The binder, an antibody Fv, covers a mostly helical surface of a bacterial DUF4304 domain-containing protein, where leucines and methionines lie among charged residues beside a proline-bearing loop.

Target: MPMLGDRGFSFDGSRTFRRSLSNGTIAQLVNFQLGQRSQEGRFTVNLGVFVLGELLSNPPAVTASNALEHHCSGPRRTRLGTMHPGLIPALANVPLVGALLGPKDVWWPFVEDQGRTDTSLRECLLLLERHGFAWLAQATPRGASDD

Starting Fv: VH: EVQLVQSGPELKKPGASVKVSCKASGYTVTHRSSNWVRQAPGQGLEWMGWILRSLEEITYADDFKGRFVFSLDTSVSTAYLQISSLKAEDTAVYYCERGADSNNWGQGTLVTVSS VL: DIQVTQSPSSLSASVGDRVTITCITSTDANNYLNWYQQKPGKVPKLLISGASSLQPGVPSRFSGSGSGTDFTLTISSLQPEDVATYYCLQSNIYTDTFGQGTKVEIK

Modelled complex:
Amino acid sequence: MPMLGDRGFSFDGSRTFRRSLSNGTIAQLVNFQLGQRSQEGRFTVNLGVFVLGELLSNPPAVTASNALEHHCSGPRRTRLGTMHPGLIPALANVPLVGALLGPKDVWWPFVEDQGRTDTSLRECLLLLERHGFAWLAQATPRGASDD
Amino acid sequence: EVQLVQSGPELKKPGASVKVSCKASGYTVTHRSSNWVRQAPGQGLEWMGWILRSLEEITYADDFKGRFVFSLDTSVSTAYLQISSLKAEDTAVYYCERGADSNNWGQGTLVTVSS
Amino acid sequence: DIQVTQSPSSLSASVGDRVTITCITSTDANNYLNWYQQKPGKVPKLLISGASSLQPGVPSRFSGSGSGTDFTLTISSLQPEDVATYYCLQSNIYTDTFGQGTKVEIK
Repeated sequence: MPMLGDRGFSFDGSRTFRRSLSNGTIAQLVNFQLGQRSQEGRFTVNLGVFVLGELLSNPPAVTASNALEHHCSGPRRTRLGTMHPGLIPALANVPLVGALLGPKDVWWPFVEDQGRTDTSLRECLLLLERHGFAWLAQATPRGASDD
Repeated sequence: EVQLVQSGPELKKPGASVKVSCKASGYTVTHRSSNWVRQAPGQGLEWMGWILRSLEEITYADDFKGRFVFSLDTSVSTAYLQISSLKAEDTAVYYCERGADSNNWGQGTLVTVSS
Repeated sequence: DIQVTQSPSSLSASVGDRVTITCITSTDANNYLNWYQQKPGKVPKLLISGASSLQPGVPSRFSGSGSGTDFTLTISSLQPEDVATYYCLQSNIYTDTFGQGTKVEIK
């Protein structure tokens, strides 16, 4: 995930990338979540901005270094799939295809293809570049500084 | 600190070619998008397209498909805009910018095409 | 084909006036609409991203609103240093499109 590393995100060894801000009081989160039940065999990407002390319901042990998406307040979390205009916008006017591929909370299939680069992952990284990182900045308190 | 430094002004005749460079520092040029924006004299901003080498993505806006080519040279951290078969209407300032809601723009390169 | 129509093309107002610039998109932009300021001879400067999020260092007299196809940039109290051309930019996953620009001048 070179794009995430270059933007200052660190991988936690599991499924979450975190970028620490404002002396570790704020974290931007990119979290890969595997689907269950109706979403089995798919994944989504959660985006969040954790602000230490903003949600009083968080346990005291939750910090910017271990926060997850659900430790972020409602305005400071979203799913990347909601930013997708549709998988193929030119097909949006084709009956039935537009209903499947139009703007929705997209979950990507988790498939092992021939080759190394997964089409689902490439699309997620394009969405991160175009909209996701901008959203993280917008959801971050003004005046936050890099660590 | 992120900086984008562009090559100097160019004076060309119709039919020639030009290559505008945009040297990036403070980030890895292949892992971020490089966007190109044109501004003809006295006119508005026009988005020309972008390149993101790590994802093998190159997109040209419709008006810039053909004579306009984006490329990168990673050994010198430099993005390039090449314009072939120059026309008088290509006279403009050309900006590179990092995209993705960044506020990092090159200083602009004036290309003048005059007979 | 995405079209972004910005209005007015120019305006002239007094210091202290409330200034409103509108941007109408031909397709649903959701909130992926940015506002830029460009002073003569200068590079464009990002003011607002995501329709309403002020960039660091941007004075609080600037605000953005709207979603979908109708967007507004407001300067609550125009200052002499706000003389510039303002552009909106619609983004999607593949392309960006600028509005035509609005020149703002002081009477």

All structures and binding effects here are computed, and none has been measured. Numbering is sequential along each chain. Binder residues carry VH or VL, and unprefixed residues are the target's. Each design is built on and compared with the baseline, the best design so far.

## Design 1: VL 32 and 93

VL Y32F with VL I93R gives a predicted gain. In CDR-L1, VL F32 still rests against M83 and H131 without the hydroxyl. In CDR-L3, VL R93 trades the isoleucine's packing with P85, L126 and L127 for contact with P89, including a hydrogen bond to its backbone. Arginine's long, polar side chain may suit this loop, though either mutation could be responsible. Both enter the baseline.

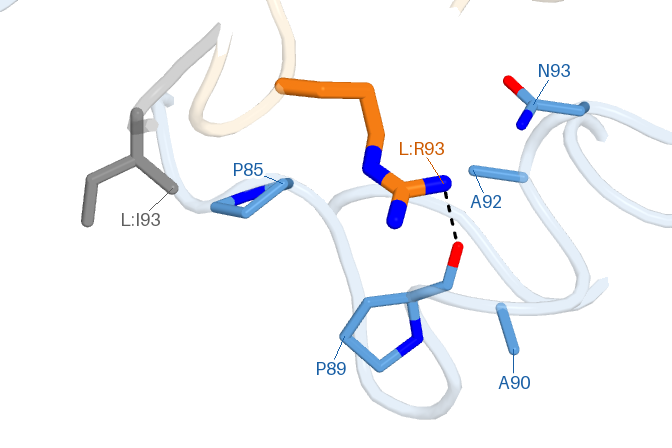
VL I93R near P85 and P89, with the old binder laid onto the new pose, the old side chain gray, the new one orange and target residues blue. Only one of the repeated predictions is pictured each time, with dashes for its possible hydrogen bonds; a bond that most other predictions lack is treated as absent in the text.

## Design 2: VH 32, VL 28

Pairing VH R32K with VL D28S brings a predicted loss. The CDR-H1 lysine stays against R7 but forms a salt bridge with D6, where the arginine paired with E129. VL 28 is peripheral either way. Arginine's broader charged group may fit better here, and the baseline stands.

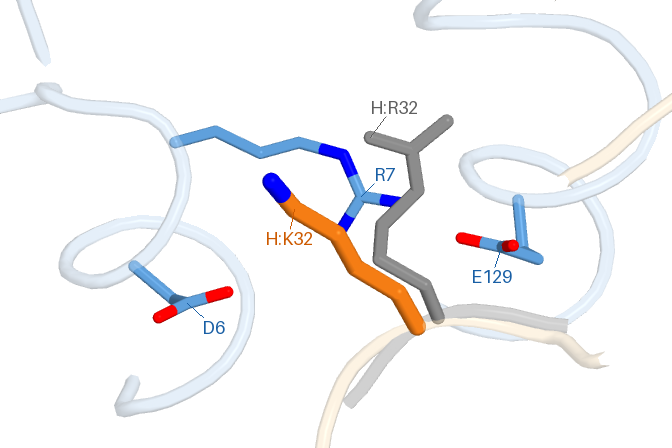
VH R32K with D6, R7 and E129.

## Design 3: VH 31 and 100

VH H31Y and VH A100S produce a predicted gain. VH Y31 covers P2, M3 and D6 as histidine did, without the hydrogen bond to D6. In CDR-H3, where alanine had no lasting contact, VH S100 hydrogen-bonds to R7 and the E129 backbone. The new hydroxyl or the larger ring may outweigh the loss of the salt bridge from VH R32 to E129. Both are kept.

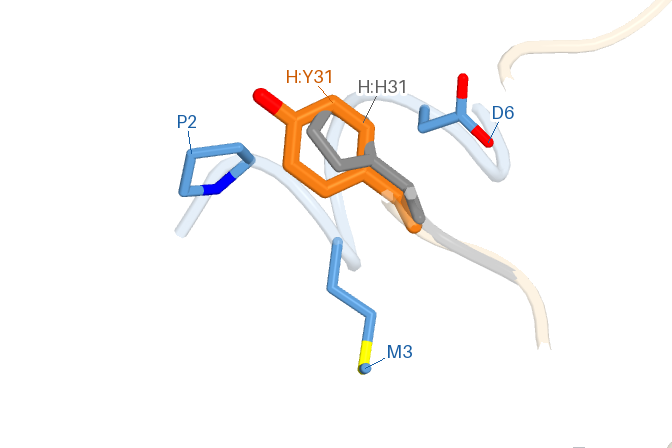
VH H31Y with P2, M3 and D6.

## Design 4: VH 101, VL 92 and 94

Together, VH D101E, VL N92G and VL Y94W yield a predicted gain. In CDR-L3, the tyrosine lay against P85 alone, whereas VL W94 spans H84, P85, L127 and R130. VL 92 remains marginal. In CDR-H3, VH E101 gives up the aspartate's salt bridge with R7 and most of its contact with F133 and A134. The broad indole is the likeliest contributor, though it is not tested alone. All three carry forward.

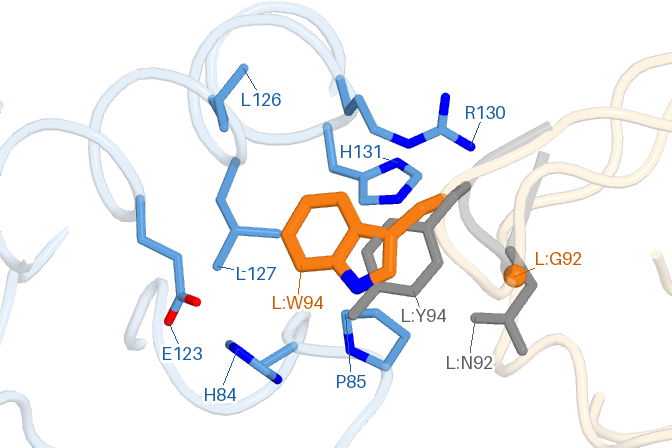
VL Y94W and VL N92G with H84, P85, L127 and R130.

## Design 5: VH 99, VL 56

VH G99Y with VL P56K leaves predicted binding about the same. The CDR-H3 glycine only grazed E129, and the tyrosine now leans on A134. VL 56, in CDR-L2, still just brushes R142. VH R98 comes near the similarly charged R7, which may offset the added packing. Neither mutation is kept.

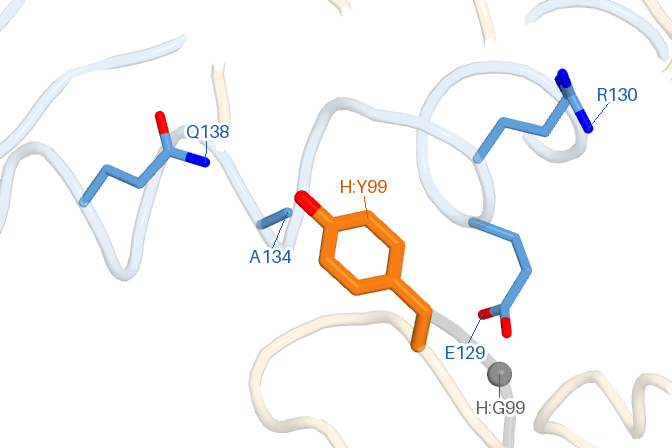
VH G99Y with E129, R130, A134 and Q138.

## Design 6: VH 31 and 32, VL 56

VH Y31H, VH R32K and VL P56A lead to a predicted loss. Both CDR-H1 positions keep their partners among P2, M3, D6 and R7, and VL 56 still skims R142, so the contacts do not explain the result. The baseline is unchanged.

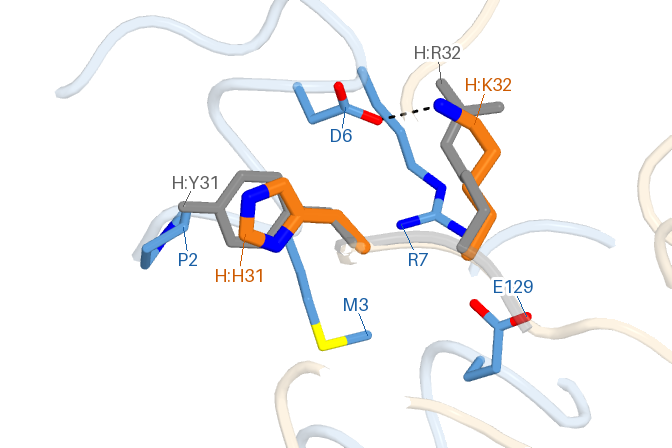
VH Y31H and VH R32K with P2, M3, D6 and R7.

## Design 7: VH 100, VL 96

With VH S100Y and VL D96Y, the predicted loss is large. The CDR-L3 aspartate formed a salt bridge with R130, while the CDR-H3 serine sat loosely among R7, E129, R130, F133 and A134. Each tyrosine makes only glancing contact with R130. The missing charge, poorly accommodated bulk or both may be responsible, and the pair is dropped.

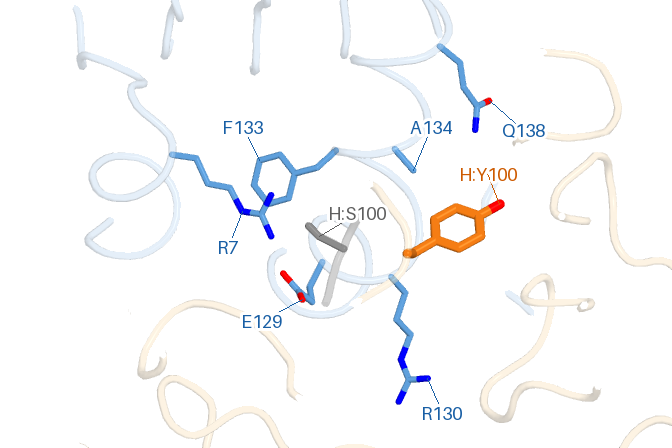
VH S100Y with R7, E129, R130, F133 and A134.

## Design 8: VH 55, VL 28 and 92

Combining VH L55I, VL D28A and VL G92Y results in a predicted loss. In CDR-H2, isoleucine keeps L125 and L126 but loses leucine's packing against M3 and R122. VL A28 is peripheral. Where glycine barely reached P85, VL Y92 bonds to its backbone and lies against P85, P89 and P103. Isoleucine's shape or the loss of glycine's flexibility may cost more than these contacts return. None is retained.

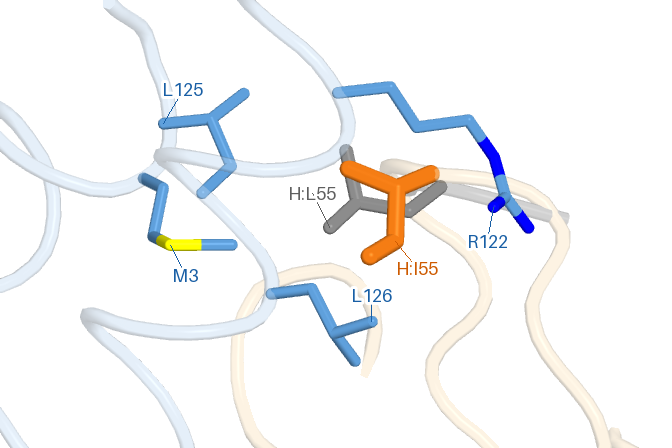
VH L55I with M3, R122, L125 and L126.

## Design 9: VH 31 and 33

VH Y31S and VH S33A, both in CDR-H1, make little predicted difference. VH S31 loses P2 and the backbone bond to R7 but gains a hydrogen bond to D6, possibly in compensation. VH A33 still holds E129 through packing and its backbone, suggesting that the serine hydroxyl is dispensable there. The baseline stays.

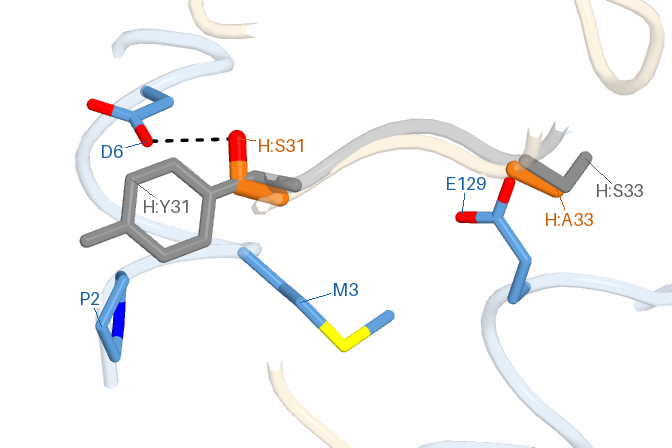
VH Y31S and VH S33A with P2, M3, D6 and E129.

## Design 10: VH 52 and 55

VH L52P plus VH L55P causes a large predicted loss. VH 52 shifts from M3 and E129 to L126, and VH 55 loses M3 and its backbone hydrogen bond to R122. VH Y31 also leaves P2 and M3. Proline restricts the backbone and lacks an amide hydrogen, so the pair probably reshapes CDR-H2 and disturbs its neighbor. Both are discarded.

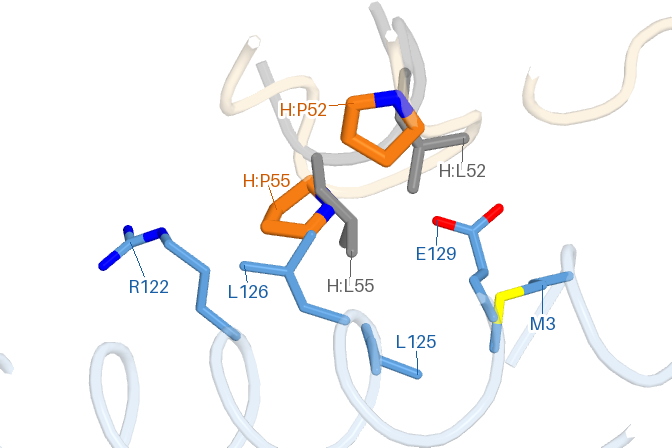
VH L52P and VH L55P with M3, R122, L125, L126 and E129.

## Design 11: VH 54, VL 93

After VH S54D and VL R93K, predicted binding is essentially level. The CDR-L3 lysine reproduces arginine's contacts with P85 and R130, so either long, basic residue appears to serve. VH 54, in CDR-H2, scarcely meets M3 before or after. Neither mutation is adopted.

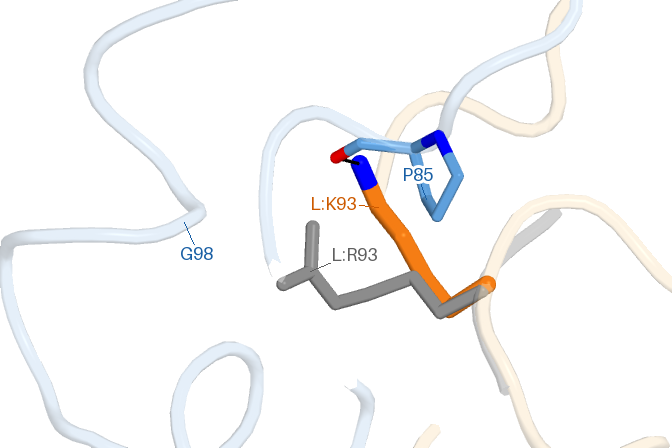
VL R93K near P85 and G98, with the old binder laid onto the new pose.

## Design 12: VH 55, VL 49 and 53

VH L55M, VL S49A and VL S53H show no clear predicted gain or loss. Methionine, flexible and hydrophobic, keeps leucine's hold on R122, L125 and L126, though not M3. The framework residue VL 49 loses its hydrogen bond to Q138, while VL 53 in CDR-L2 still rests on that glutamine. The lost contacts seem expendable in this combination, and the baseline holds.

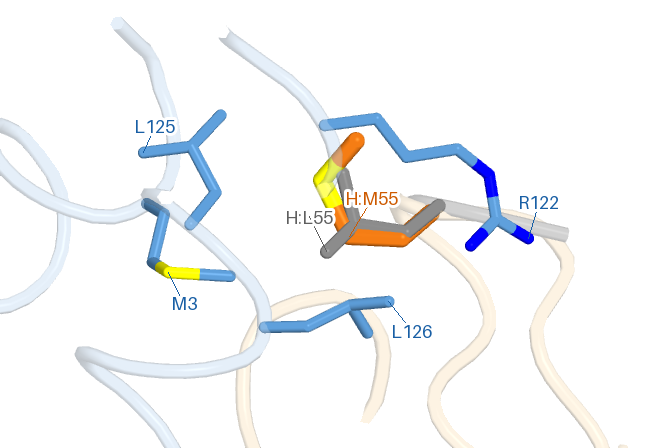
VH L55M with M3, R122, L125 and L126.

## Design 13: VH 31 and 101, VL 30

For VH Y31F, VH E101K and VL N30Y, the outcome is a predicted loss. VH F31 keeps the ring's packing but lacks the backbone bond to R7. VH K101 engages more than glutamate did, touching A134 and bonding to the R130 backbone. In CDR-L1, VL Y30 forfeits asparagine's hydrogen bond to the T82 backbone. That bond may matter more than the one to R7, which design 9 also lacks. All three are dropped.

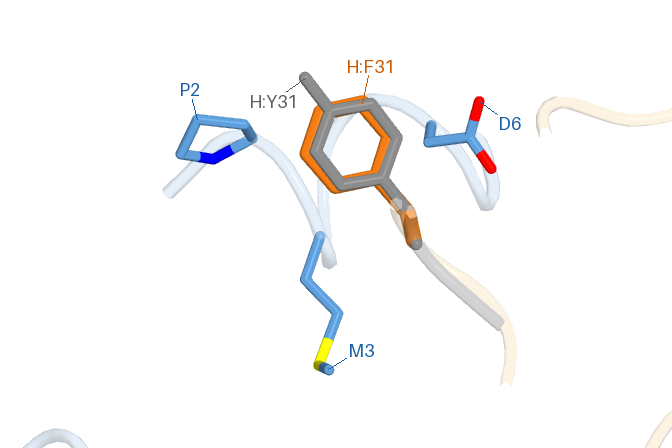
VH Y31F with P2, M3 and D6.

## Design 14: VH 57, VL 96

VH E57N and VL D96V incur a predicted loss. In CDR-H2, VH N57 stays on L126 but loses the salt bridge with R122, and VL V96 loses the one with R130. Leaving both arginines without these acidic partners is a plausible cause, although the two effects cannot be separated. The baseline keeps its acids.

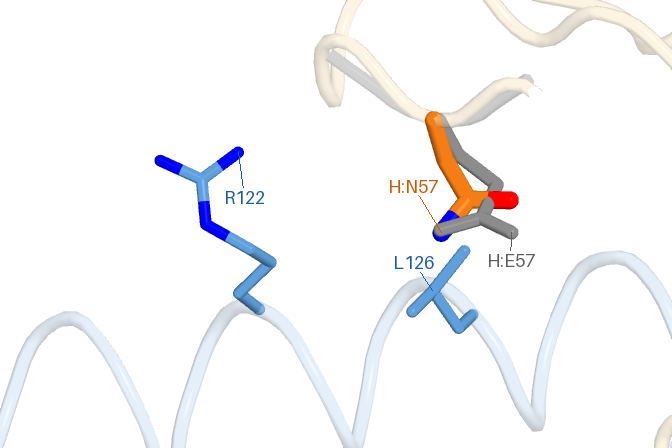
VH E57N with R122 and L126.

## Design 15: VH 55, VL 30 and 91

VH L55I, VL N30K and VL S91L add up to a predicted loss. VH I55 loses M3, as the tolerated methionine does. VL K30 keeps the T82 backbone bond and adds one to H84. In CDR-L3, VL L91 loses serine's backbone hydrogen bonds to R130 and H131, perhaps because its bulk displaces the loop. None is carried forward.

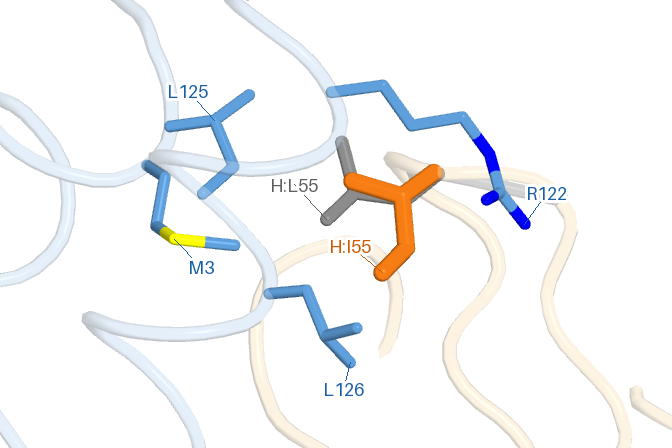
VH L55I beside M3, R122, L125 and L126.

## The resulting Fv

Design 4 is the best overall, with a large predicted gain over the start and a confidently modelled interface. It carries VH H31Y, VH A100S, VH D101E, VL Y32F, VL N92G, VL I93R and VL Y94W.

Final Fv: VH: EVQLVQSGPELKKPGASVKVSCKASGYTVTYRSSNWVRQAPGQGLEWMGWILRSLEEITYADDFKGRFVFSLDTSVSTAYLQISSLKAEDTAVYYCERGSESNNWGQGTLVTVSS VL: DIQVTQSPSSLSASVGDRVTITCITSTDANNFLNWYQQKPGKVPKLLISGASSLQPGVPSRFSGSGSGTDFTLTISSLQPEDVATYYCLQSGRWTDTFGQGTKVEIK

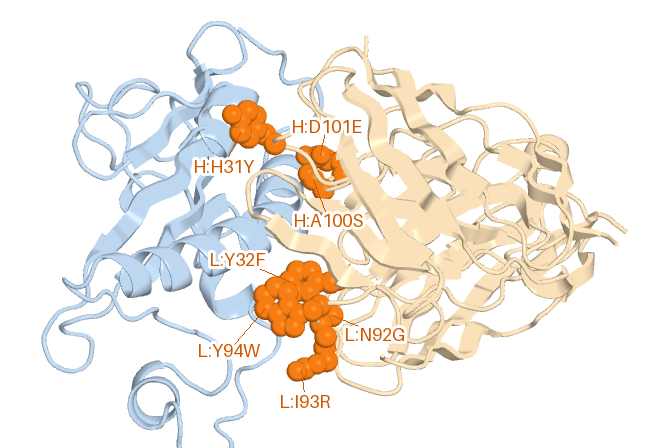
The whole final complex, with the target pale blue, the binder pale orange and side chains that differ from the start as orange spheres.

## What this target wants

The predictions favor hydrophobic cover over the helix running from R122 to H131, with acids beside its arginines. VH W50, VH L52 and VH L55 supply the cover, with methionine tolerated at VH 55. VH E57 pairs with R122, and VL D96 with R130.

Toward the P85 loop, they favor a broad aromatic at VL 94, arginine or lysine at VL 93, and small residues at VL 91 and VL 92. A ring at VL 32 covers M83 and H131, and a hydrogen-bond donor at VL 30 meets T82. Near the target's N-terminus, tyrosine or serine serves at VH 31, alongside arginine at VH 32 and a small polar residue at VH 100.

The changes to avoid most are paired prolines in CDR-H2 and tyrosines at VH 100 and VL 96. Neutralizing the two acids, lysine at VH 32 and isoleucine at VH 55 also accompany predicted losses. Because every design combines mutations, these preferences for individual positions remain inferences.